# A nanobody against a Mycolicibacterium RNA ligase family protein

A glutamate on a helix, next to a leucine and near a tryptophan, marked the centre of the modelled site on this target, an RNA ligase family protein from Mycolicibacterium.

Target sequence: MLATLGQAPHGGQFAVEVKFDGQRGMLTVDPRVRVTSRNGADITETFPELSAVAAAVGGRRMILDGEIVAVDEHGRPSFRRLQRRWPQQRRPSGQLVREVPTRYLAFDVVNIDGEDITHWPYRERRELMDTLMVVKRSPALTVPRHWTDVAPADMLAICADQHHEGIVCKRLDSPYRSGRSLGLDQMPSARDNRGGGRGGVRRPSR

Starting nanobody: QVQLVESGGGLVQAGGSLRLSCAASGSISSFNAMGWYRQAPGKQRELVAAILRSGSILYADSVKGRFTLSRDNAKNTVYLQMNSLKPEDTAVYYCNVASGSDYWGQGTQVTVSS

A model of the two together, with the target as the first chain:
Amino acid sequence: MLATLGQAPHGGQFAVEVKFDGQRGMLTVDPRVRVTSRNGADITETFPELSAVAAAVGGRRMILDGEIVAVDEHGRPSFRRLQRRWPQQRRPSGQLVREVPTRYLAFDVVNIDGEDITHWPYRERRELMDTLMVVKRSPALTVPRHWTDVAPADMLAICADQHHEGIVCKRLDSPYRSGRSLGLDQMPSARDNRGGGRGGVRRPSR
Amino acid sequence: QVQLVESGGGLVQAGGSLRLSCAASGSISSFNAMGWYRQAPGKQRELVAAILRSGSILYADSVKGRFTLSRDNAKNTVYLQMNSLKPEDTAVYYCNVASGSDYWGQGTQVTVSS
């Protein structure tokens, strides 16, 4: 789901997610892992370590939306490191995978057991994902936290201190959309040239 | 804070039935997913059945058609009716509520003898 920047959202309740700088990808488990880029290209061979996601979800059939990030040895994301793994490259050597490990940050789910759930509200899709992954953990898969009780301005300050790209605000009642969404707002962090936002603590979509 | 009280476990012969109950209390700001997980000795904890806020129910493939999850929203209680029990269903069954953090019960033992 792509975010829209703009004015602070009105009405309804929102969740706040941290936005990480990486490669957007759809990850399919059925029963093996297949990864496709935003443009539909099959990039599975570029990220062979993401095959471990199938075990992390117990082999359940699903399609996840998320971000592929490259991590350093302390688990911190780095876009420059990700570029060493860039999708136009062939299957990486085992050494490259060990030097530049990637993980999948799943922030949405759009299919479960073969059923399209894009019409479900965000709260329901998120609840499903959290339920399925509450006990199964893997270094290849993370479901990042979302917050419903944190002011966007406070989260932006935390993102700037931790050098994250920004935040995404999502309406709890919004369906999934692959493009611009009425219920999805994105606010860049101050480190990413955010000037503090006009009009308060919340930044509307772009 | 969320507190969970589980009941209904025990020893049963294969082919028999049990009904598990989990009552949630405390700081539940909105209805959240509730469900049952199980862990056999030496195995990872796995999903058995969960009911979402919407009423949608997820089952593990291994229990579909044999187990039925239901919820009493007024009591914040979920029930797991387990029919046609098999020795493979032997495990500690844990109740879970997702409410900002994951809350787990202490577990109730289910033992299915052959």

All structures and binding outcomes here were computed predictions, not measurements. Numbering runs sequentially along each chain, without an antibody scheme.

In the starting model, the binder's CDR1 and CDR2 met the target helix around that glutamate, Glu127, while its framework covered target Val134 and Val135 in the following loop. This design served as the first lead.

## Trial 1: Ala33 to Thr, Leu52 to Ile, Leu58 to Thr

Predicted affinity after these replacements turned out far lower. Binder Ala33 had hydrogen-bonded through its backbone to target Glu127, Leu52 had nestled against target Trp120, Glu127 and Leu128, and Leu58 had covered target Leu128 and Leu132. No reliable pose emerged. Beta-branched side chains may have fitted this surface poorly, but no single replacement could be blamed.

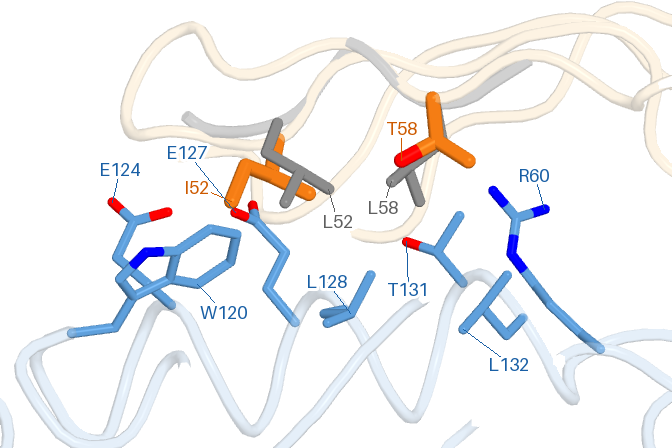
Leu52 to Ile and Leu58 to Thr overlaid on the earlier pose, with old side chains gray, new ones orange and target residues, including Trp120 and Leu128, blue. Dashes in these pictures mark polar contacts in a single prediction; the text goes by what most predictions agree on, which may be fewer bonds.

## Trial 2: Tyr59 to Gln

This replacement sharply reduced predicted binding relative to the current lead. Binder Tyr59, in CDR2, had hydrogen-bonded to target Arg60 through its backbone. Glutamine could do the same, so the contacts did not explain why the variant lacked a dependable pose.

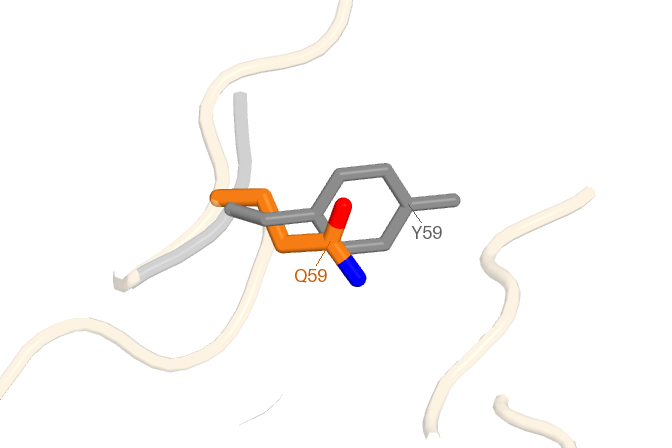
Tyr59 to Gln overlaid on the earlier pose, with no target residue near enough to draw.

## Trial 3: Arg53 to Lys, Ser56 to Pro

In the modelled complex, this CDR2 pair was strongly affinity-reducing. Binder Arg53 had leaned on target Arg123 despite their like charges, its backbone bonded to Glu127, while Ser56 had no persistent contact. Lysine kept the positive charge and proline may have distorted the loop, though the pose was too uncertain to tell.

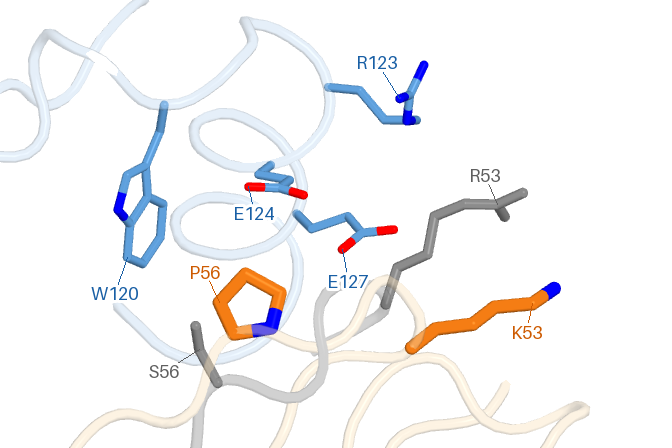
Arg53 to Lys and Ser56 to Pro, with target Trp120, Arg123, Glu124 and Glu127.

## Trial 4: Asn96 to Thr

The complex bearing Thr96 was predicted to be much looser than with the current lead. Binder Asn96, in CDR3, had only grazed target Val134, and the variant could not be placed reliably. So small a contact hardly accounted for the loss.

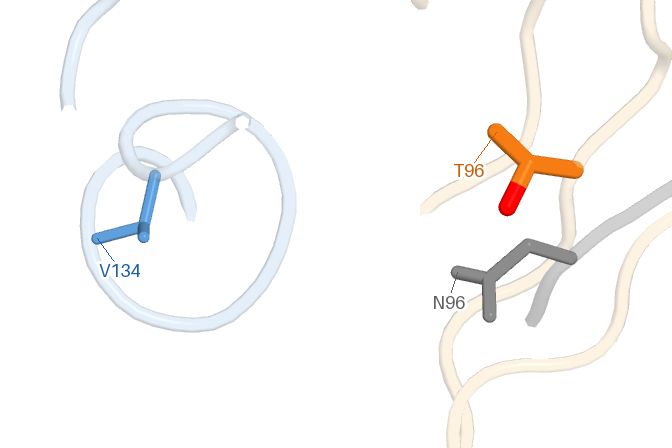
Asn96 to Thr, with target Val134.

## Trial 5: Asp102 to Ser

Computed affinity fell steeply with this replacement. Binder Asp102, in CDR3, had rested against target Val134. The smaller, neutral serine may have given up that contact or unsettled the loop, but there was no trustworthy pose to check.

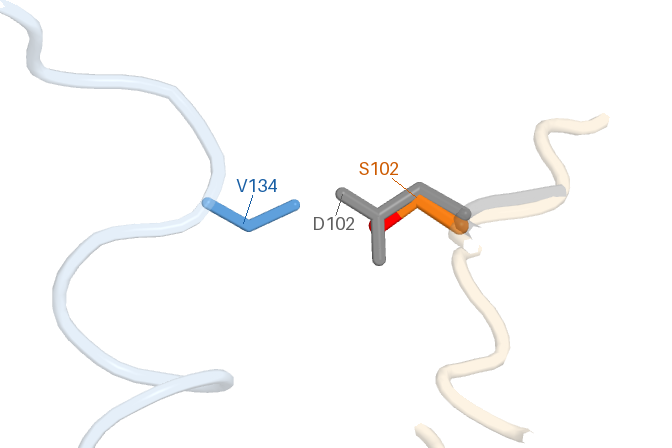
Asp102 to Ser overlaid on the earlier pose, with target Val134.

## Trial 6: Met34 to Ser

Serine here greatly weakened predicted binding. Binder Met34, in CDR1, had made no lasting target contact, yet the variant had no convincing pose. This side chain usually points into a nanobody's core, so shrinking it plausibly removed support beneath the loop.

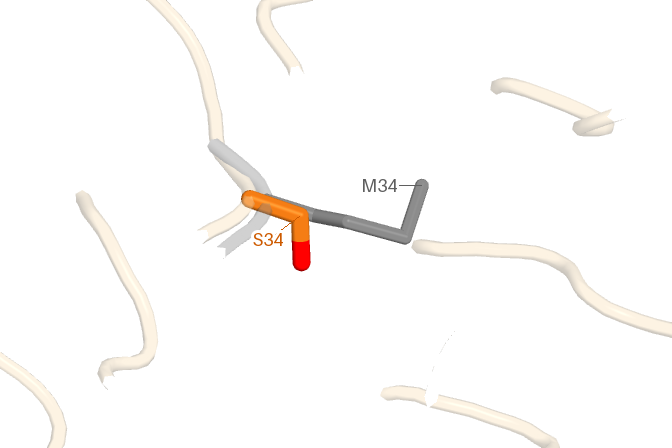
Met34 to Ser overlaid on the earlier pose, with no target residue near enough to draw.

## Trial 7: Ala33 to Val, Leu52 to Glu, Asn96 to Ile

Together these were a strongly affinity-reducing change in the prediction. Binder Ala33 and Leu52 had both touched target Glu127, and Asn96 had brushed Val134. Glu52 would have put an acid beside that glutamate and the hydrophobic Leu128, a possible penalty that the combined replacements and uncertain pose left unproven.

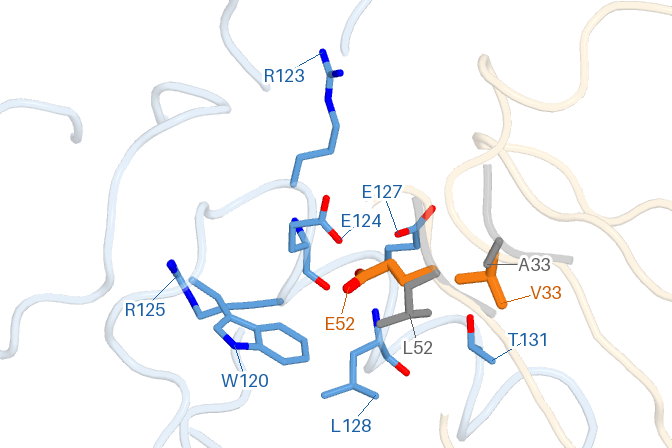
Leu52 to Glu and Ala33 to Val overlaid on the earlier pose, with target residues including Trp120, Glu127 and Leu128.

## Trial 8: Leu52 to Tyr, Ser54 to Arg

The modelled complex with this pair was likely far looser. Binder Leu52 had fitted against target Trp120 and the helix, and Ser54 had hydrogen-bonded to target Glu124. Although arginine could in principle pair with that acid, no clear pose formed, perhaps because the added bulk crowded CDR2.

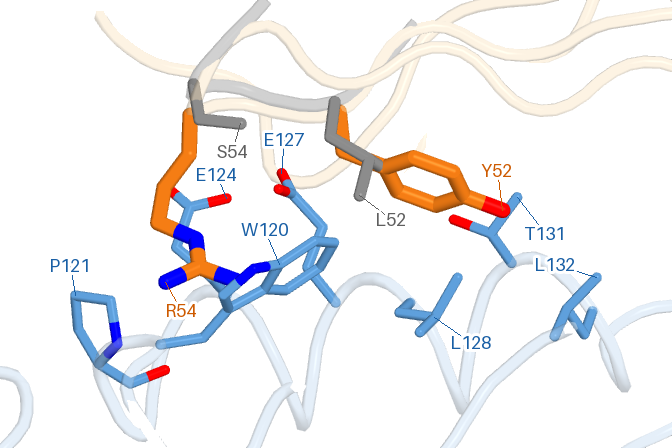
Leu52 to Tyr and Ser54 to Arg overlaid on the earlier pose, with target residues including Trp120, Glu124 and Leu128.

## Trial 9: Ser54 to Phe, Leu58 to Gln

Predicted affinity following these replacements was much lower. Phenylalanine removed the binder hydroxyl that had bonded to target Glu124, and glutamine brought a polar amide where leucine had covered target Leu128 and Leu132. Either mismatch could have explained the poorly defined pose.

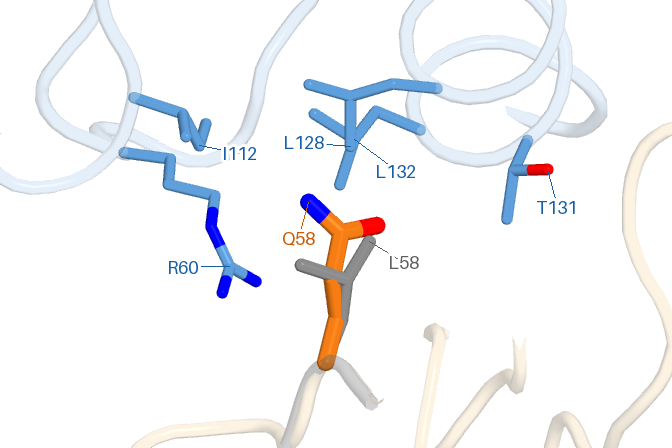
Leu58 to Gln overlaid on the earlier pose, with target residues including Leu128, Thr131 and Leu132.

## Trial 10: Asn32 to Met, Arg53 to Lys, Asn96 to Leu

This set cut predicted binding severely, leaving the starting design as the current lead. Binder Asn32 and Asn96 had only skimmed target Glu127 and Val134, respectively, while Arg53 had lain against target Arg123. Without a credible pose, the effect of turning amides hydrophobic could not be separated from that of the lysine.

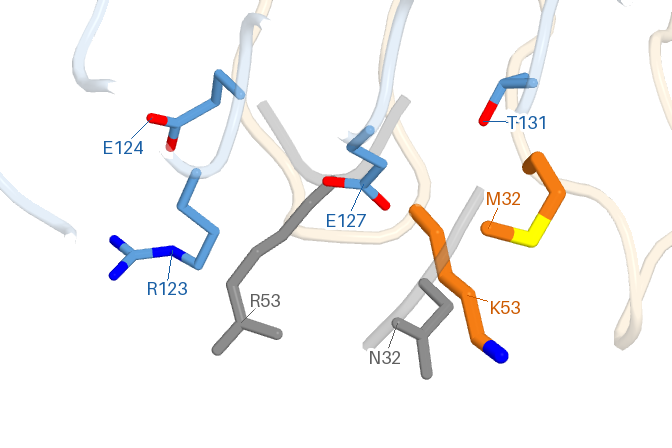
Arg53 to Lys and Asn32 to Met, with target Arg123, Glu124, Glu127 and Thr131.

## Trial 11: Ala33 to Thr

On its own, this replacement was affinity-enhancing in the model, and the variant became the current lead. Binder Ala33 had pressed against target Glu127 with a backbone hydrogen bond, whereas Thr33 only brushed Glu127 and Thr131. Binder Lys64 also came near the like-charged target Arg60. These contacts did not explain the gain, but the result suggested that the loss in trial 1 involved Ile52, Thr58 or their combination with Thr33.

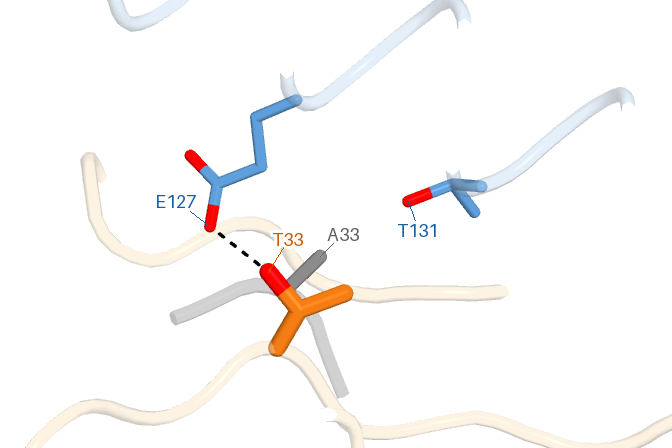
Ala33 to Thr, with target Glu127 and Thr131.

## Trial 12: Ser54 to Asn, Tyr59 to Glu

The complex bearing this pair was predicted to be tighter than with the current lead, and both were kept. Binder Asn54 retained the hydrogen bond to target Glu124 and also packed against it, while Glu59 preserved the backbone bond to target Arg60. Binder Leu52 picked up contact with target Trp120 and Thr131.

Like-charge approaches of binder Asp61 to target Asp113 and binder Lys64 to target Arg60 disappeared, as did a salt bridge from Lys64 to Asp113. Closer packing and less repulsion may have helped, although neither replacement was tested alone.

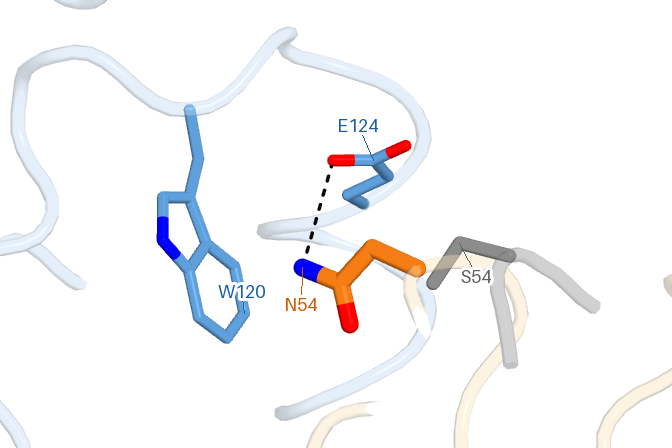
Ser54 to Asn, with target Trp120 and Glu124.

## Trial 13: Asn54 to Ser, Ser56 to Ile, Glu59 to Leu

Computed affinity turned out lower, and the current lead stood. Binder Ser54 scarcely reached target Glu124, losing the hydrogen bond. Ile56 lay against target Trp120, as Ser56 had in the lead, but Leu52 lost its contact with that ring. Leu59 kept the backbone bond to target Arg60, and binder Asp61 again approached target Asp113. Undoing several of the previous trial's gains probably accounted for the decline.

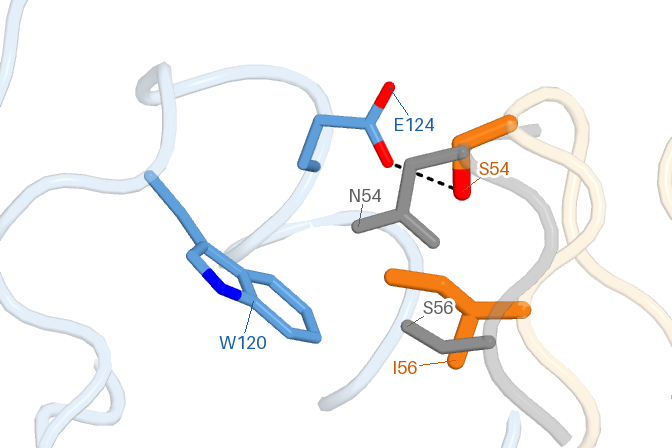
Asn54 to Ser and Ser56 to Ile, with target Trp120 and Glu124.

## Trial 14: Ala50 to Ser, Arg53 to Ser, Leu58 to Ile

These CDR2 replacements improved predicted binding and were all carried forward. In the lead, binder Arg53 had formed a salt bridge with target Glu127 while sitting close to the positive Arg123. Ser53 instead hydrogen-bonded to Glu127 through both backbone and side chain, and binder Phe31 settled against Arg123.

Ser50, like alanine, only grazed target Thr131. Ile58 kept target Leu128 but gave up Thr131 and Leu132, and Leu52 also left Thr131. Relief of charge repulsion seemed the likeliest benefit, though no variant isolated it.

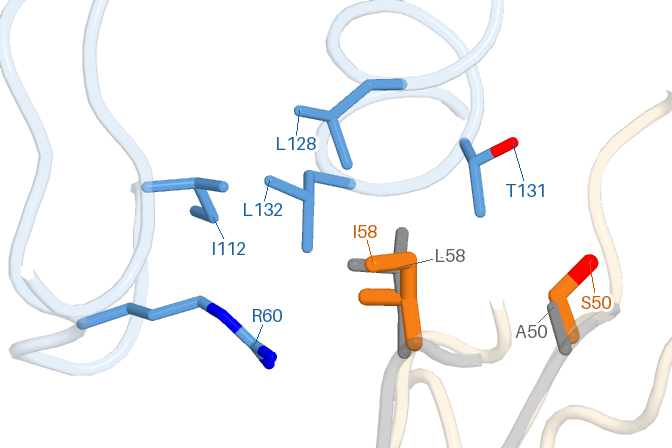
Leu58 to Ile and Ala50 to Ser, with target residues including Leu128, Thr131 and Leu132.

## Trial 15: Ser50 to Tyr, Asn54 to Val, Ile58 to Trp

This complex was predicted to be far looser than with the current lead, and the replacements were dropped. Valine could not supply binder Asn54's hydrogen bond to target Glu124, and large rings at binder positions 50 and 58 may have crowded target Thr131 and Leu128. The pose was too doubtful to distinguish these causes.

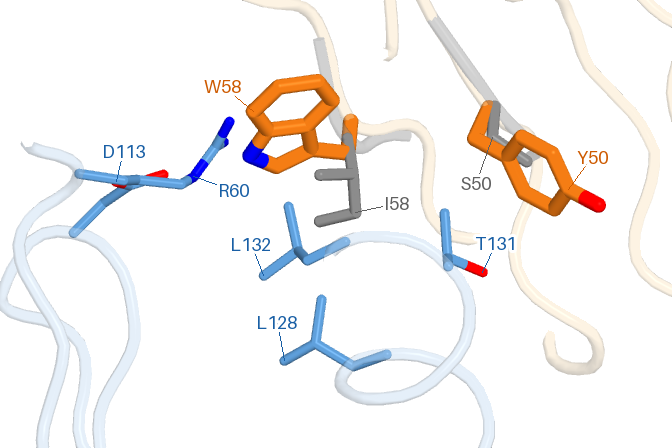
Ile58 to Trp and Ser50 to Tyr overlaid on the earlier pose, with target residues including Leu128, Thr131 and Leu132.

## The resulting design and what the target wants

The best design came from trial 14 and was predicted to bind far better than the start, with a confidently modelled interface. It carried Thr33, Ser50, Ser53, Asn54, Ile58 and Glu59.

Final sequence: QVQLVESGGGLVQAGGSLRLSCAASGSISSFNTMGWYRQAPGKQRELVASILSNGSIIEADSVKGRFTLSRDNAKNTVYLQMNSLKPEDTAVYYCNVASGSDYWGQGTQVTVSS

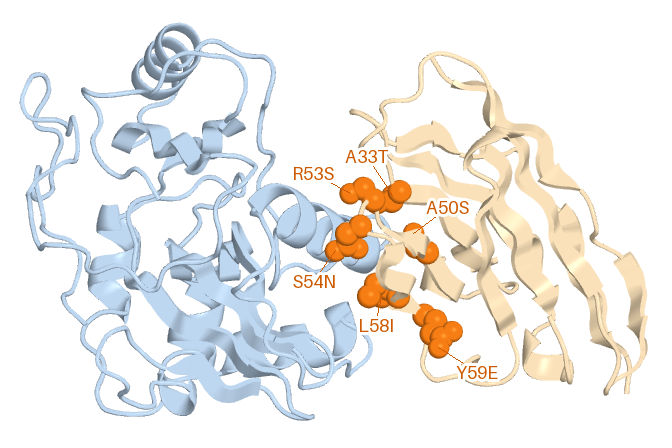
The whole final complex, with the target pale blue, the binder pale orange and side chains differing from the start as orange spheres.

The predictions favored compact, neutral hydrogen-bonding side chains facing the helix's acids: binder Ser53 at target Glu127 and Asn54 at Glu124. Binder Thr33, also against Glu127, was the only replacement shown to help alone. Medium aliphatic side chains suited the hydrophobic face, with binder Leu52 on target Trp120 and Leu128, and Ile58 on Leu128. At the edges, binder Phe31 met target Arg123, Ser56 met Trp120, and the Glu59 backbone held Arg60. Framework Tyr37, Arg45 and Trp104, never varied, covered the target's Val134 and Val135 patch, with Tyr37 also bonded to the Thr131 backbone.

The predictions disfavored combinations bringing bulky side chains to binder positions 50, 52, 54 or 58, an acid to 52, or polar groups to 58. They also argued against Gln59 and for retaining Met34, Asn96 and Asp102, whose single replacements were costly despite little or no contact with the target.